# Refining a nanobody against a bacterial bacilliredoxin

The surface this nanobody covers combines an exposed strand, a hydrophobic patch and the acidic face of a helix. It belongs to a putative bacterial bacilliredoxin of the YphP/YqiW family. Every structure and binding effect described here is computed, not measured in a laboratory.

Target: MTTLNISRAPRYSEEMVKPLREEVTSAGVEEWRTAEEIDHALQQPGITLVFINSVCGCAARSARPALKLALGHDKLPDRIGTCFAGVDLDAVESVRKRIKNYPASSPSIALFKDGEPIYFMPRHHIEGSPAEEIAEDLKEIFDVYCK

Starting nanobody: QVQLVESGGGLVQAGGSLRLSCAASGRTRILKFVGWFRQAQGKEREFVATINVDSGTTYYTNSVKGRFTISRDDATNTVYLQMNSLKPEDTAIYYCAALLLINPDFSNLVEAMDYWGQGTQVTVSS

Numbering is sequential along each chain and follows no antibody scheme. Each trial edits the reference, meaning the best binder so far.

## 1. Ser55→Gly

Ser55, in the binder's CDR2, makes no lasting target contact. Where Ser55→Gly is made, predicted affinity is preserved. Glycine is equally uninvolved, which probably explains the tie. The starting design remains the reference.

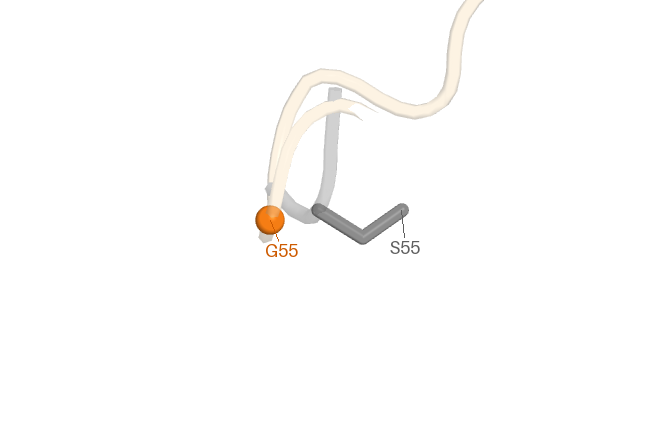
Ser55→Gly, with the old side chain gray and the new residue orange; target residues, blue in close-ups, are too distant to appear. Throughout, dashed lines are the polar contacts of just the one model drawn; the description keeps to bonds found in a majority of the models.

## 2. Arg27→Trp/Arg29→Pro/Tyr115→Thr

In CDR1, Arg27 forms salt bridges with target Glu133 and Asp137, while Arg29 reaches target His125, Ser129 and Asp137. In CDR3, Tyr115 hydrogen-bonds to target Glu140. With these edits, the binder is predicted to hold the target far less firmly.

No reliable binding arrangement emerges. Losing two positive charges beside an acidic helix may contribute, as may proline's backbone constraint. The reference stands.

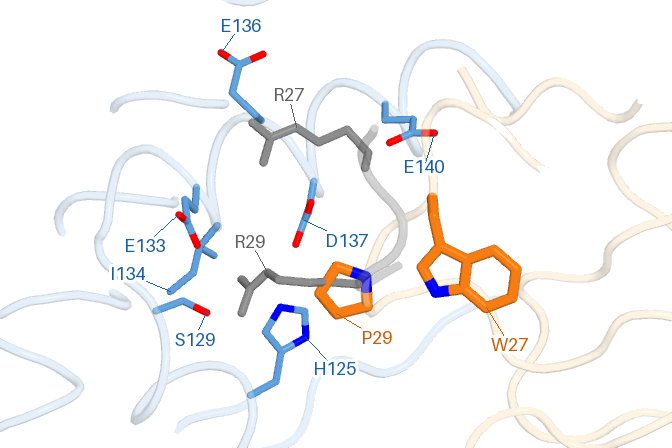
Arg27→Trp/Arg29→Pro, with target His125, Ser129, Glu133 and Asp137.

## 3. Ile30→Thr/Leu100→Lys/Asp114→Pro

Ile30 of CDR1 rests against target Asp137, Glu140 and Ile141. In CDR3, Leu100 covers the target's hydrophobic patch (Tyr119, Ile141, Val144 and Tyr145), whose rim Asp114 grazes. This variant is predicted to bind far worse and is dropped.

Thr30 stays against the helix, Pro114 has no steady partner, and Lys100 leaves the patch to pair with target Glu140. Uncovering that nonpolar surface is a plausible cost.

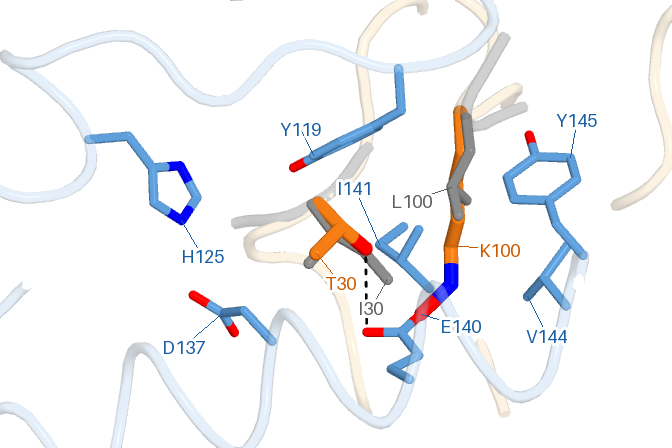
Ile30→Thr/Leu100→Lys, with target Tyr119, Glu140, Ile141 and Val144.

## 4. Arg27→Asp/Arg29→Met/Leu100→Trp

Both binder arginines pair with target Asp137, and Leu100 sits on the patch. Where these edits are made, computed affinity falls sharply, so the reference stays.

The binder cannot be placed with confidence. Asp27 might be repelled by the acidic helix, but its effect cannot be separated from the others.

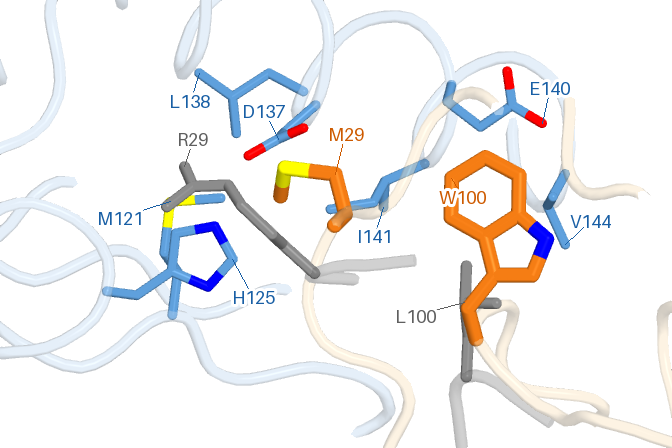
Arg29→Met/Leu100→Trp laid onto the earlier pose, with target His125, Asp137, Ile141 and Val144.

## 5. Arg29→Tyr/Asp54→Phe/Asp114→Asn

Arg29 hydrogen-bonds to target His125 and Ser129, Asp54 of CDR2 does so to target Tyr102, and Asp114 skims the patch. With these edits, the modelled grip is much weaker, and none is kept.

Tyr29 only leans on target His125, Phe54 meets target Tyr102 and His124, and Asn114 remains peripheral. Giving up polar bonds in two loops at once may be responsible.

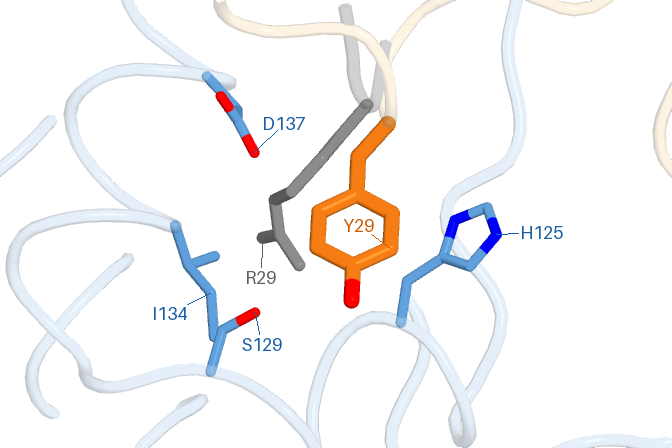
Arg29→Tyr, with target His125, Ser129 and Asp137.

## 6. Asp114→His

Asp114 only brushes target Val144 and Tyr145. The Asp114→His variant is predicted to bind better and becomes the reference.

His114 now settles against both residues. A largely neutral ring probably suits this nonpolar rim better than a carboxylate, which is costly to strip of water. Because the edit comes alone, the gain belongs to it.

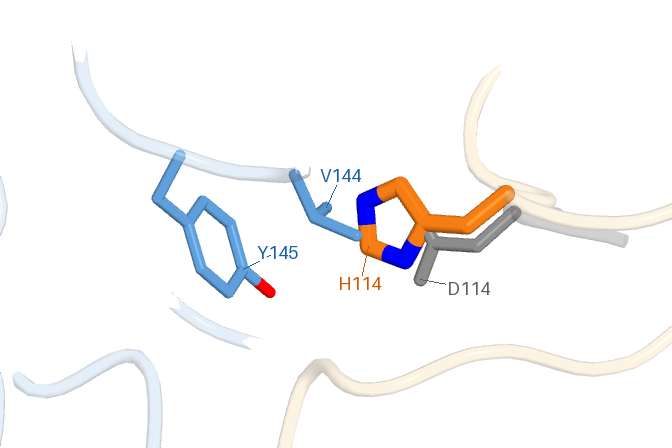
Asp114→His, with target Val144 and Tyr145.

## 7. Asp54→Asn/Leu100→Arg/Ile102→Val

Asp54 touches target Tyr102, and Leu100 covers the patch. The binder's Ile102, in CDR3, lies along target Pro117 to Phe120, bonding backbone to backbone with Ile118. Where these edits are made, expected affinity drops steeply, and the reference holds.

The binder docks differently: Asn54 meets target Tyr119, Arg100 pairs with target Glu140, and Val102 leaves the strand. As with lysine, a charge at position 100 seems ill suited to the patch.

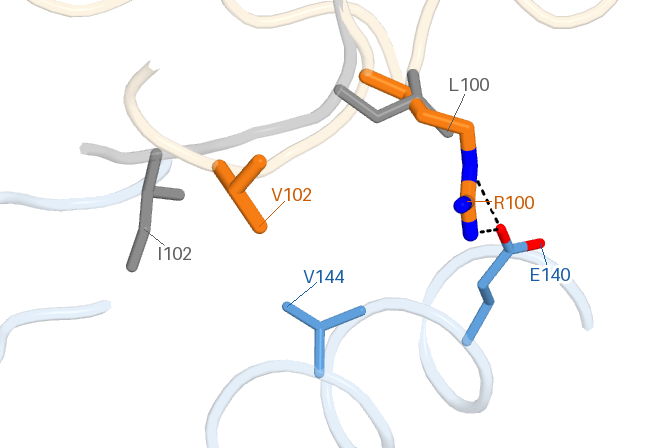
Leu100→Arg/Ile102→Val, with the old binder laid onto the new pose beside target Glu140 and Val144.

## 8. Arg29→Trp

Arg29 makes polar bonds with target His125, Ser129 and Asp137. With Arg29→Trp, the binder is predicted to hold about as firmly, leaving the reference unchanged.

Trp29 retains only the packing against target His125. Arginine's bonds thus appear dispensable, or the broad ring compensates for them.

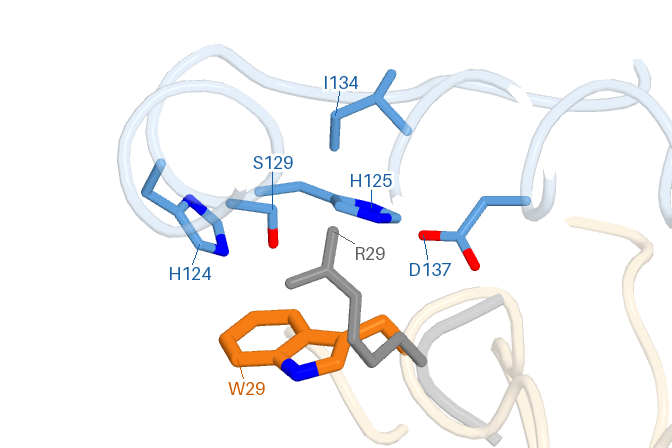
Arg29→Trp, with target His124, His125, Ser129 and Asp137.

## 9. Glu111→Asp

Glu111, in CDR3, has no stable partner on the target. The Glu111→Asp variant is expected to bind about as well and is not adopted. The shorter acid also stays out of the interface, so it presumably changes little.

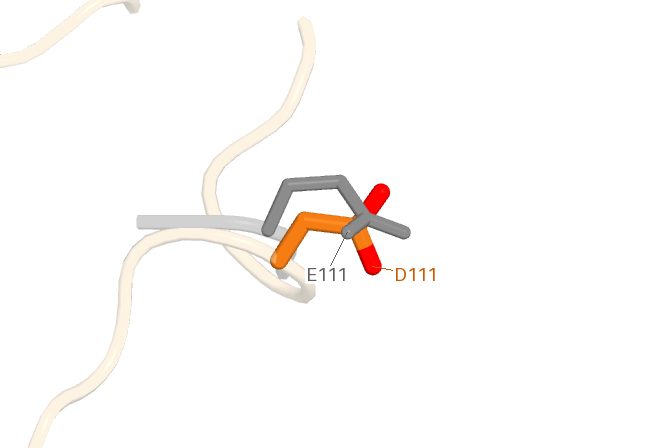
Glu111→Asp, with no target residue near enough to draw.

## 10. Arg27→His/Leu100→Trp/His114→Arg

Arg27 pairs with the acidic helix, Leu100 covers the patch, and His114 lines its rim. Where these edits are made, predicted affinity declines, and they are discarded.

His27 hydrogen-bonds to target Asp137 without salt bridges, Trp100 still spans the patch, and Arg114 scarcely reaches target Val144. Lost rim packing is one likely contributor.

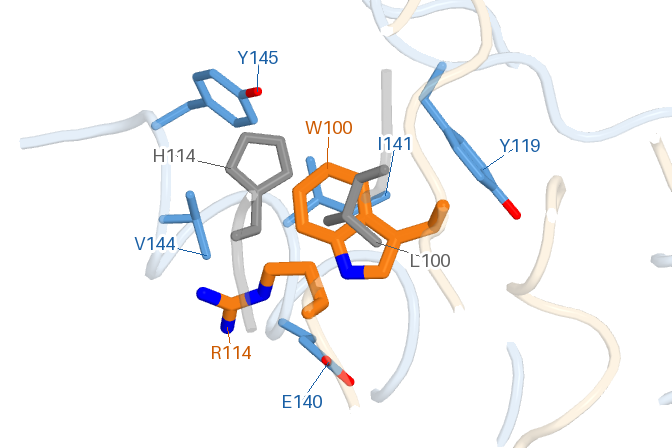
Leu100→Trp/His114→Arg, with target Tyr119, Ile141, Val144 and Tyr145.

## 11. Arg29→Ser/Val53→Thr/His114→Asp

Arg29 engages target His125, Ser129 and Asp137, Val53 of CDR2 has no steady contact, and His114 rests on the rim. With these edits, the modelled binder holds less firmly, so the reference stays.

Ser29 bonds only to target Asp137, Thr53 remains uninvolved, and Asp114 loosens from the rim. Undoing the histidine gain could account for the decline, though serine may share in it.

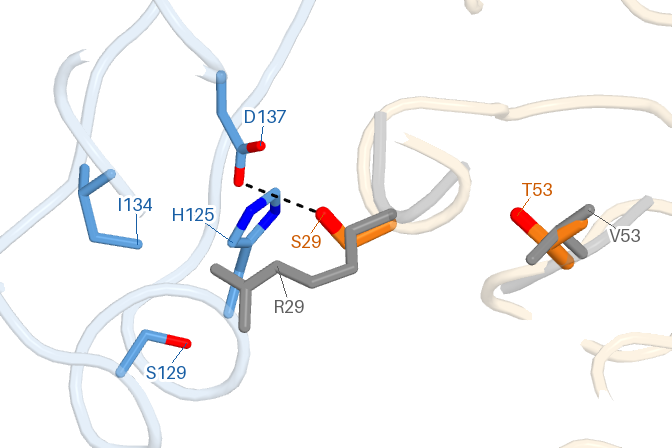
Arg29→Ser/Val53→Thr, with target His125, Ser129 and Asp137.

## 12. Arg29→Lys/Leu101→Asn/Leu109→Arg

Arg29 links target His125, Ser129 and Asp137. In CDR3, Leu101 touches target Ile118 and bonds through its backbone to target Tyr145, while Leu109 lacks a steady contact. This variant is predicted to bind better and becomes the reference, with His114 retained.

Lys29 keeps target His125 and Ser129 but loses the salt bridge. Asn101 preserves leucine's contacts, and Arg109 adds none. The contacts do not explain the gain, and no single edit can claim it.

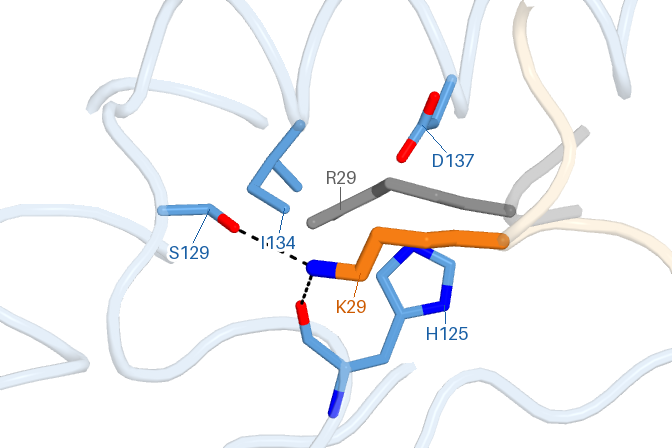
Arg29→Lys, with target His125, Ser129 and Asp137.

## 13. Arg27→Gly/Leu100→Ile/Ile102→Val

Arg27 pairs with target Glu133 and Asp137, Leu100 covers the patch, and Ile102 follows the strand. Where these edits are made, computed affinity is roughly preserved, and the reference is kept.

Gly27 gives up the salt bridges, while Ile100 and Val102 maintain their predecessors' contacts. The backbone of binder Val2 gains a bond to target Glu140. Those salt bridges may matter less than their appearance suggests.

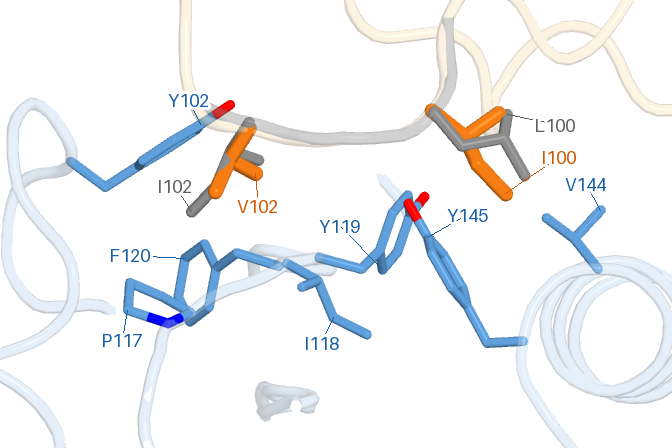
Leu100→Ile/Ile102→Val, with target Tyr102, Ile118, Tyr119 and Tyr145.

## 14. Ile30→Phe/His114→Leu/Tyr115→His

Ile30 lies against the helix, His114 meets target Val144 and Tyr145, and Tyr115 bonds to target Glu140. With these edits, the predicted hold is far weaker, and none carries forward.

Phe30 keeps the same neighbours, Leu114 loses target Tyr145, and His115 disengages. Binder Gln1 and Arg27 also lose bonds to the helix, perhaps because the bulkier phenylalanine shifts the fit.

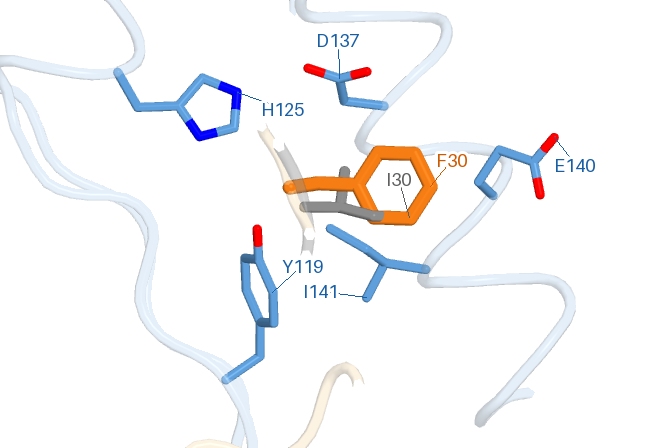
Ile30→Phe, with target Tyr119, Asp137, Glu140 and Ile141.

## 15. Leu100→Tyr

Leu100 nestles among target Tyr119, Ile141, Val144 and Tyr145. The Leu100→Tyr variant is predicted to bind much worse and is set aside.

Tyr100 touches the same residues, but binder Ile30 and Asn101 lose their backbone bonds to the target, and His114 parts from target Val144. The rigid, hydroxyl-tipped ring probably disturbs its surroundings. Size alone seems insufficient, since the tryptophan variant of trial 10 suffers less.

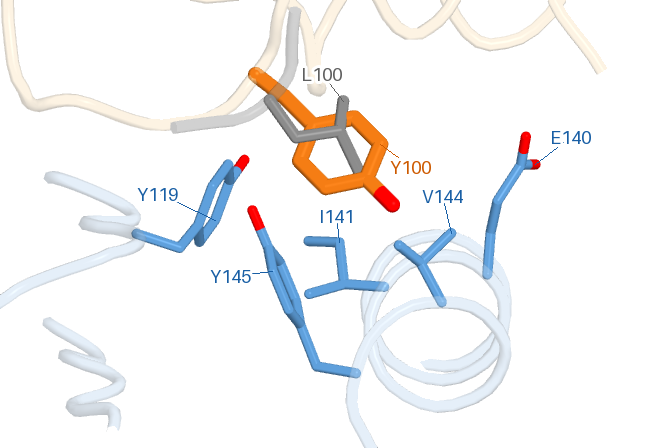
Leu100→Tyr, with target Tyr119, Ile141, Val144 and Tyr145.

## 16. Tyr115→Ser

Tyr115 hydrogen-bonds to target Glu140. Where Tyr115→Ser is made, expected affinity stays about level, and the reference stands.

Ser115 makes no lasting contact, and binder Leu100 loses some packing. The hydrogen bond may be worth little because water can replace it.

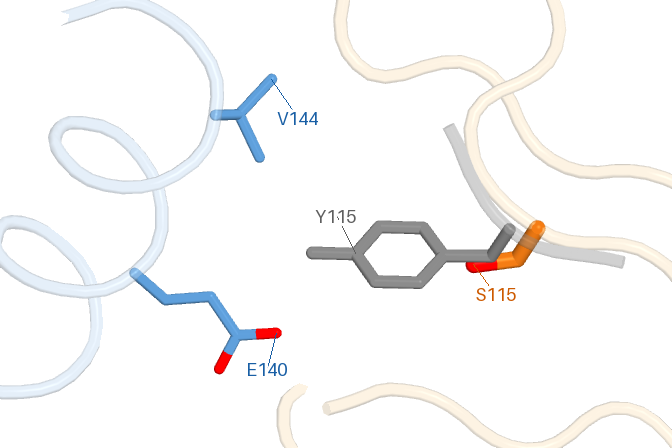
Tyr115→Ser, with target Glu140 and Val144.

## 17. Leu100→Ile

Leu100 occupies the hydrophobic patch. With Leu100→Ile, the binder is modelled to hold about as firmly, so the reference keeps leucine.

Ile100 reaches the same target residues, suggesting that either branching pattern fits when size and nonpolar character are conserved.

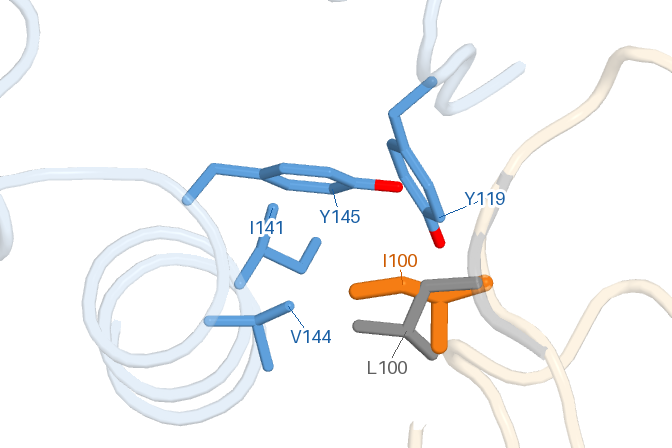
Leu100→Ile, with target Tyr119, Ile141, Val144 and Tyr145.

## What the target asks of a binder

The best design is that of trial 12, carrying Arg29→Lys/Leu101→Asn/Leu109→Arg/Asp114→His. It is predicted to bind far better than the start, with a confidently modelled interface.

Final nanobody: QVQLVESGGGLVQAGGSLRLSCAASGRTKILKFVGWFRQAQGKEREFVATINVDSGTTYYTNSVKGRFTISRDDATNTVYLQMNSLKPEDTAIYYCAALLNINPDFSNRVEAMHYWGQGTQVTVSS

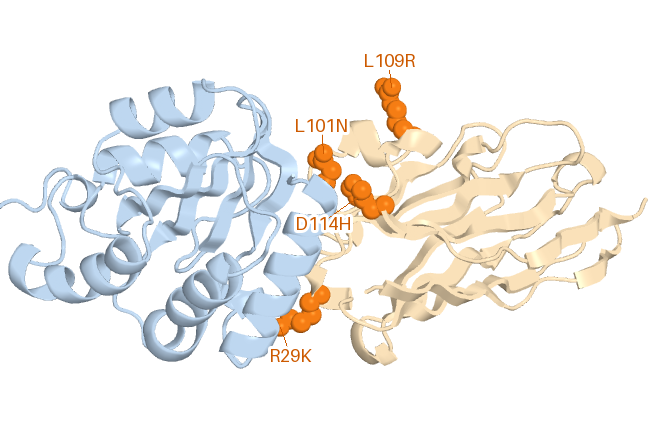
The final complex, with the target pale blue, the binder pale orange and the changed side chains as orange spheres.

The predictions favor a CDR3 that covers the target's patch and strand: leucine or isoleucine at binder position 100, a branched nonpolar residue at 102, and histidine at 114 against target Val144 and Tyr145. In CDR1 they favor keeping Ile30 against the helix, although it is only ever changed alongside other residues. Lys29, Asn101 and Arg109 are supported as a group. The polar bonds of binder positions 27, 29 and 115 appear individually negotiable.

The predictions argue against tyrosine at position 100 and aspartate at 114. Less directly, through combined edits, they also disfavor a positive charge or tryptophan at 100, and removing the positive charges at 27 and 29 together.